# Substitutions in a minibinder against a WGR domain-containing protein

The target was a WGR domain-containing protein from Thalassobaculaceae, possibly a single domain of it.

Target sequence: MLSLVYLRLRLIDTERNRNRVYELEIDHDLFGVITVTARFGRHRVRLRDVVSIARNLDDANCIAACVLRRRLSARRRLGNAYVLTMADGDCAPLVSHWHKAGGADRRGAIISSIKQQKPYVAPVELPLFAA

Starting binder: MGEEEERRSNKETKAEFRERFVPIFRAAKSLDDLDEVKRRYISEVEDNEYGLFLTERQLRLNRTYILQ

Predicted structure:
């Protein structure tokens, strides 16, 4: 995994024909901008995505924590819960937040916390949009 | 050797992807330009899940940068 942080959540409810994936990723884009990407939809179907721009890694973790809290409401709203199936990278703060907020892991979940190197910030030429 | 090479046949690293695509995305200054980048380059990455993901993400980001 080349992302700074990656998490994957699943919600499977065969009685209600729900098979949802929710992926959350903190990374740098091509120009060094820190981003939080959420990708979601039905498993094995083209996922929708939402990308947020973060000022720094603390901001990115705050954005991601908010997203995770919203996934916890699925039990109340949908009658079933998202479970964490994979976490990778410098993910310990978010995994801790998920568990402290009552989130569960799926059996066999792969959780690997590896501290990343300092964020890469590419040299930025003139802003793309100023031209 | 063959299996390892096959599993790594699409070994474009993040750094190599950046080197290849930074100038391409930097030159795309309009939404129409971004549509052309997608049309021109999606076939080059579509059999590589990692490259396809990175390309689609950057397309969405650059759309945001243009629309600001």

All structures and effects on binding described here were computed, not measured in a laboratory.

Variant 1. Predicted binding improved greatly after S30T, G51A and R57K. In the binder's third helix, R57 had formed salt bridges with target E25 and D27 and a hydrogen bond to the H28 backbone. The lysine kept the E25 bridge, hydrogen-bonded to target T35 and T37, and lay against V51. Neither T30, in a binder loop, nor A51 made a lasting contact, although alanine may have steadied the third helix. The credit could not be divided, and all three substitutions passed into the parent, the best design so far.

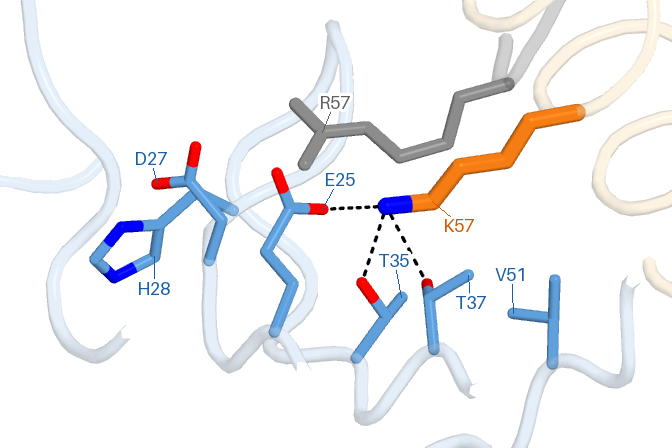
R57K near target E25, D27, H28, T35, T37 and V51, with the old side chain gray, the new one orange and target residues blue. Dashes in these pictures mark polar contacts in a single prediction; the description keeps to bonds found in a majority of the models.

Variant 2. Per the model, binding after K14A fell far below the parent's. K14, in the binder's first helix, had paired with D27 on a target strand, and with alanine there the binder could not be placed reliably. This acidic spot probably needed a long, positive side chain.

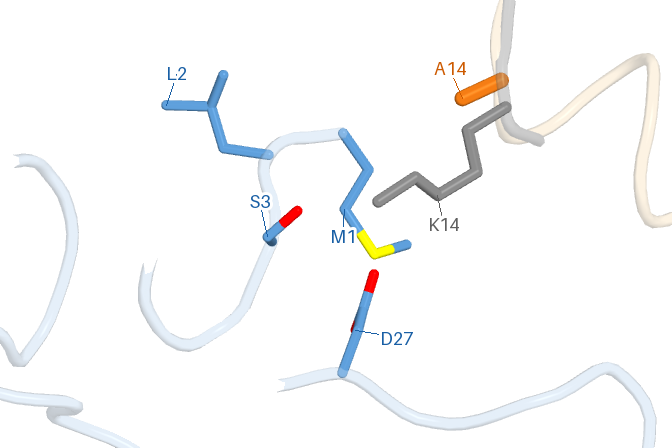
K14A laid onto the parent's pose, beside target M1, L2, S3 and D27.

Variant 3. With Q58V in place, the binder was predicted to underperform the parent badly. The glutamine, in the third helix, had rested against target D29 and L30, hydrogen-bonding to D29 and to the L30 backbone. A valine side chain can make neither bond, which may be why no convincing complex emerged.

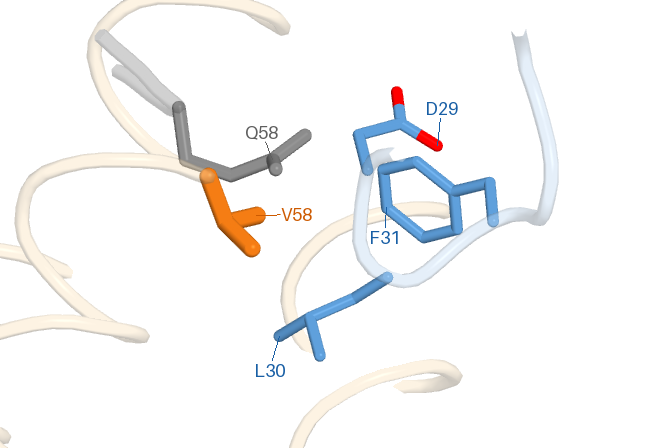
Q58V with target D29, L30 and F31.

Variant 4. V22T ranked above the parent in predicted binding and was carried forward. The first-helix valine had packed against target L30, whereas threonine only grazed L30 and F31. The binder shifted, its K14 gaining a hydrogen bond to target S3, and its N62 and Y65 meeting target F31 as its F25 left that ring. The benefit plausibly came from this repositioning.

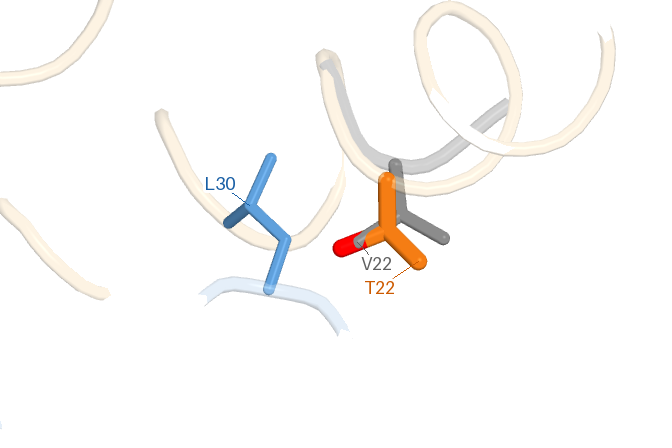
V22T beside target L30.

Variant 5. What F25K did to predicted binding was reduce it sharply. F25, in the binder's first helix, had lain against target L30, and the lysine variant found no dependable binding mode. Putting a charge in place of a large hydrophobic ring probably spoiled that packing, and perhaps the binder's own core.

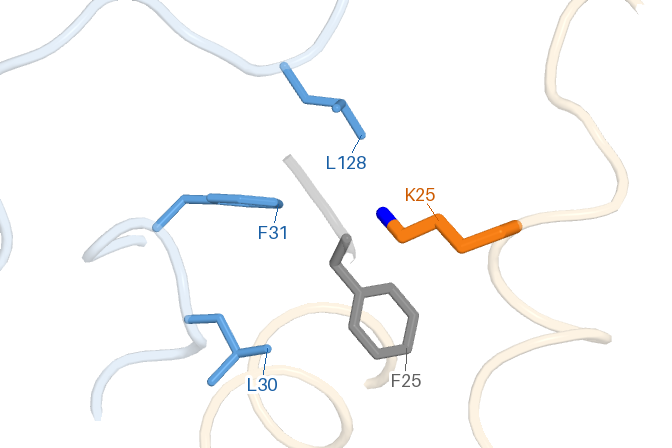
F25K superimposed on the parent's pose, with target L30, F31 and L128.

Variant 6. Once R18L, F53K and E56D were in the sequence, predicted affinity was lower. Binder R18 had hydrogen-bonded to the backbone of target H28 and D29 and packed against L30, which leucine merely brushed. Binder F53 had covered target T37, R39 and D49, where lysine found no stable partner, and the shorter D56 lost the salt bridge to target R46. The binder also moved, breaking its bridges to target E25 and D27. Any of the three substitutions could have been responsible.

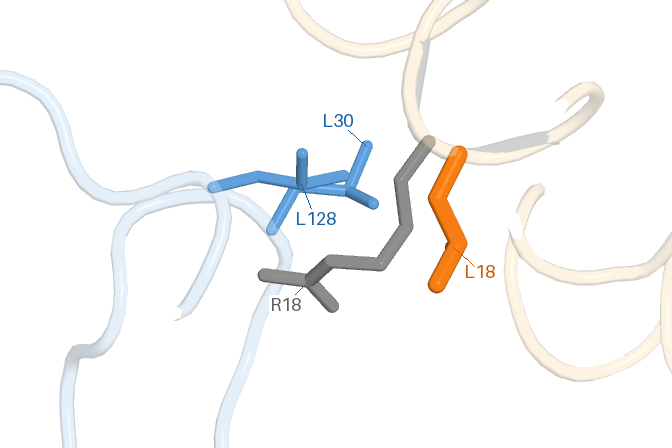
R18L near target L30 and L128, with the parent laid onto the new pose.

Variant 7. Computed binding was much reduced after F25V. Valine touched target F31 in place of L30. Despite new packing nearby, binder K14 lost its links to target S3 and D27, and binder F53 came off target T37. Taken with F25K, this suggested that the position needed bulk as well as hydrophobicity to seat the binder.

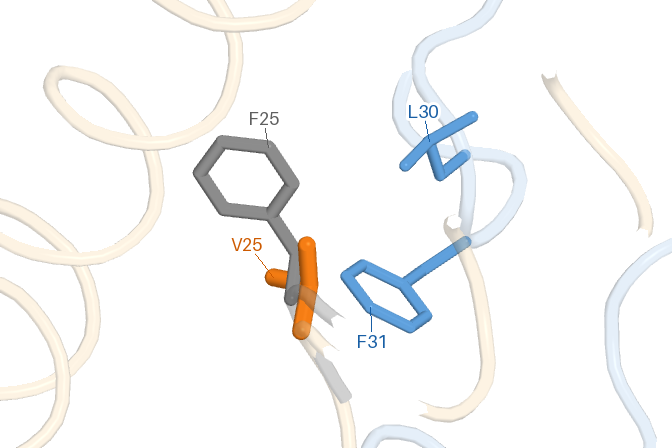
F25V with target L30 and F31.

Variant 8. In the model, K14E, E56A and R60Q together moved binding steeply downward. Binder residue 14 gave up target S3 and D27 and, in a shifted pose, only skimmed R44, V45 and L47. A56 lost the salt bridge to target R46, and Q60 traded the bridge to target D49 for packing against V51. Repulsion between binder E14 and target D27 was a likely contributor, but three charge pairs had been removed at once.

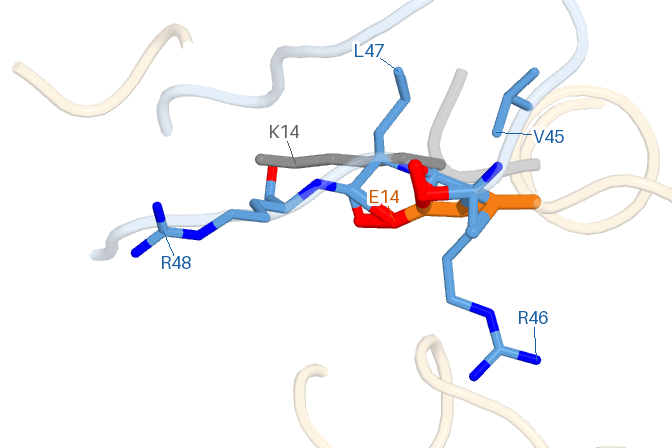
K14E near target V45, R46, L47 and R48, with the parent laid onto the new pose.

Variant 9. Carrying A28F, the binder fell far short of the parent in predicted binding. This loop alanine had made only glancing contact with target L128, and phenylalanine made no consistent contact at all. The contacts did not explain so large a loss.

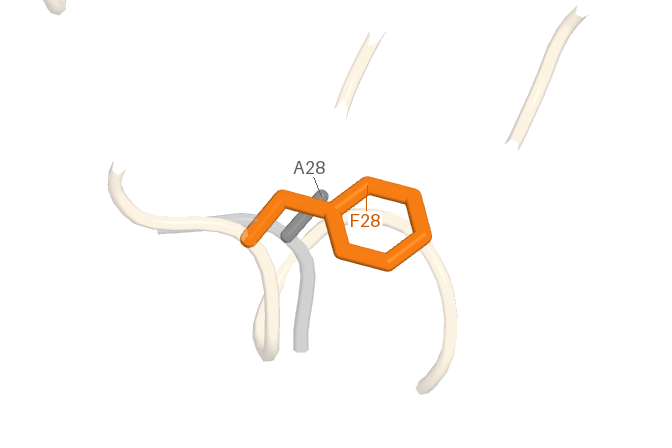
A28F, with no target residue close enough to be drawn.

Variant 10. The predicted standing of Q58P was far below the parent's. As with valine, the glutamine's hydrogen bonds to target D29 and L30 were no longer possible, and the binder's placement became uncertain. Proline may also have distorted the third helix.

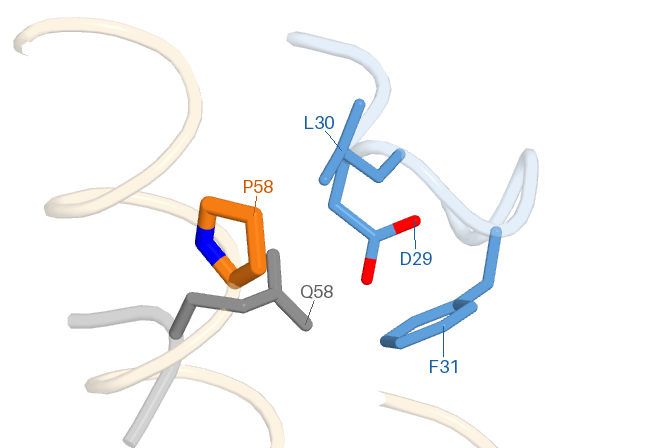
Q58P with target D29, L30 and F31.

Variant 11. The effect of Y65F was to weaken modelled binding. Near the end of the third helix, the tyrosine had hydrogen-bonded to target D29 and packed against F31, V33 and F129. Phenylalanine lost the bond and lay against target L128 and F129, while binder N62 lost target F31. Other binder residues picked up F31, apparently without compensating. The hydroxyl seemed to tether the ring beside D29.

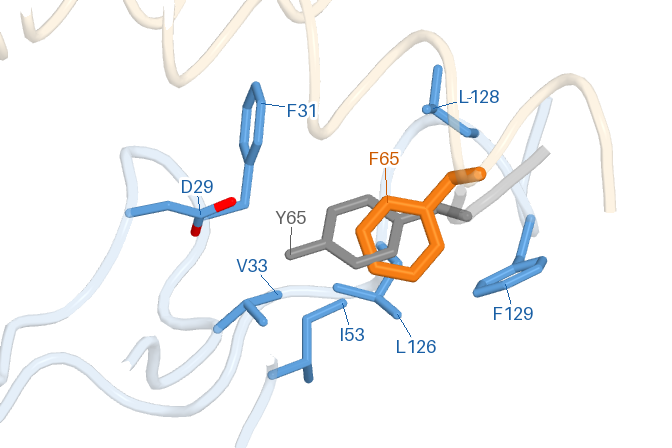
Y65F among target D29, F31, V33, I53, L128 and F129.

Variant 12. Once A28V was introduced, expected affinity was essentially unchanged, and the parent was retained. Valine had no regular target partner. Elsewhere, binder F25 gained target F31, and binder K57 lost its bridge to target E25. The loop appeared to tolerate a small increase in size, though not a phenyl ring.

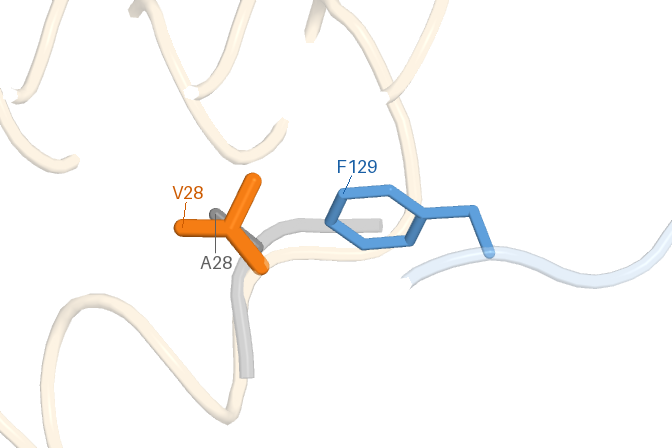
A28V near target F129.

Variant 13. Predicted binding stayed about the same after R26Y, which was not kept. Late in the first helix, arginine had lightly touched target F31 and L128, while tyrosine packed against F31 and L126. Extra aromatic contact here evidently brought no net benefit.

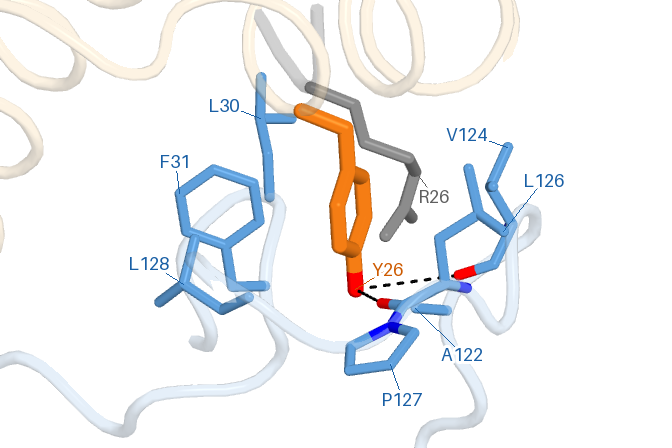
R26Y with target residues including L30, F31, L126 and L128.

Variant 14. According to the model, binding dropped steeply after E56P. The glutamate had formed a salt bridge with R46 in a target loop, and the variant gave no trustworthy complex. Proline lacks the backbone amide hydrogen that a helix relies on, so damage to the third helix probably mattered more than the lost charge.

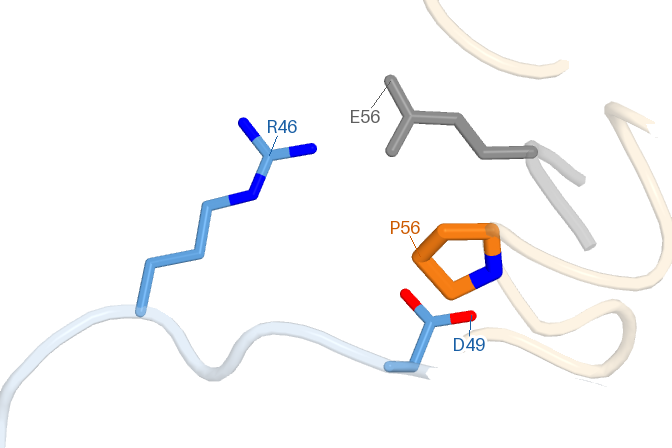
E56P laid onto the parent's pose, beside target R46 and D49.

Variant 15. With E16K in place, the binder was predicted to outperform the parent, and it became the new parent. Neither side chain at this first-helix position held on to the target. The pose shifted, however, and binder E3 gained packing against target R8, a salt bridge to R10 and a hydrogen bond to T85, while binder K57 lost target E25. The effect was presumably indirect, with the charge reversal changing how the first helix lay.

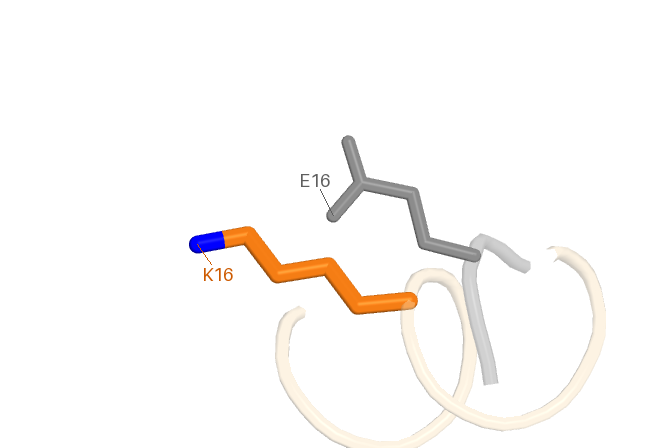
E16K, with no target residue near enough to be drawn.

Variant 16. L52F stood about level with the parent in predicted binding and was not adopted. The third-helix leucine had scarcely reached target R46. Phenylalanine packed against it, but binder E56 lost its salt bridge to the same arginine, so one interaction may simply have replaced another.

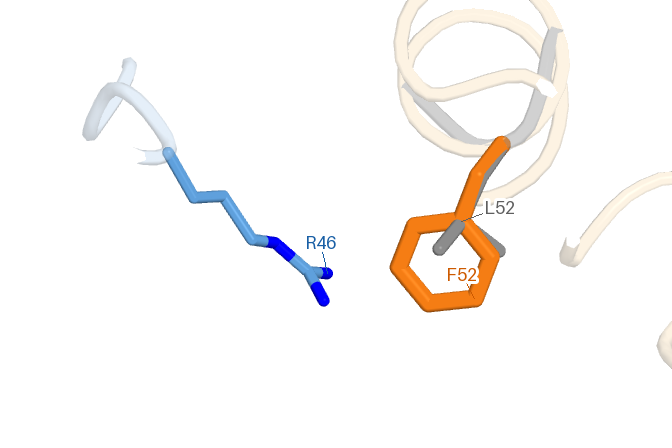
L52F beside target R46.

Variant 17. T55F did essentially nothing to predicted binding, and the parent stayed. Neither threonine nor phenylalanine engaged the target in any lasting way, suggesting that this third-helix position faced away from the interface.

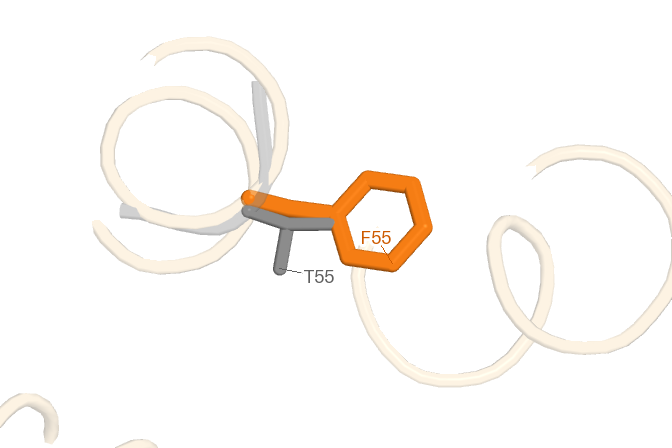
T55F, with no target residue close enough to appear.

The best design overall was variant 15, which combined S30T, G51A, R57K, V22T and E16K. It was predicted to bind far better than the starting binder, and its interface was modelled with confidence.

Final binder: MGEEEERRSNKETKAKFRERFTPIFRAAKTLDDLDEVKRRYISEVEDNEYALFLTEKQLRLNRTYILQ

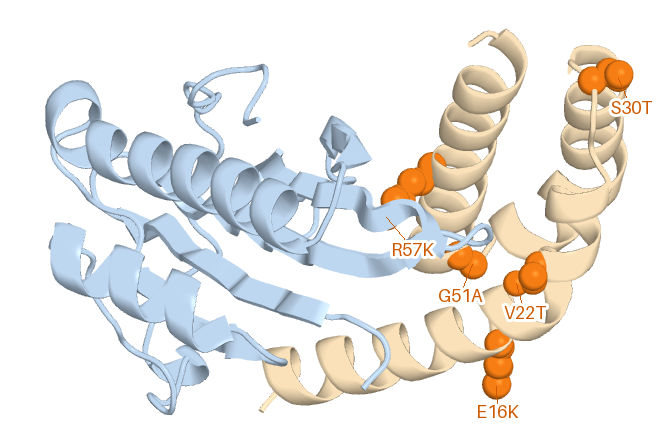
The final complex, with the target pale blue, the binder pale orange and side chains that differ from the start as orange spheres.

The predictions favored a binder whose first and third helices gripped the target segment from D27 to F31. Single substitutions gave the clearest support to a positive side chain at binder position 14 facing target D27, a large hydrophobic ring at 25 against target L30, glutamine at 58 bonding to target D29 and the L30 backbone, and tyrosine at 65 offering its hydroxyl to target D29.

Evidence for the surrounding positions came mostly from combined substitutions and was less certain. The preferred binder had R18 on the backbone of target H28 and D29, F53 over target T37 and R39, and K57 at target T35 and T37, with E56 and R60 pairing with target R46 and D49 respectively. In the final model, binder E3 and E6 also met the target's basic R8 and R10 patch, and binder R7 and K11 met target D88, though none of those four binder positions was varied.

The predictions disfavored removing charge pairs or hydrogen bonds around target D27 and D29, shrinking or charging binder position 25, putting proline in the third helix, and placing a bulky ring at loop position 28. Added aromatics at binder positions 26, 52 and 55 gained nothing. Threonine at 22 and lysine at 16 were favored despite making little or no contact themselves, apparently because they changed how the rest of the binder sat on the target.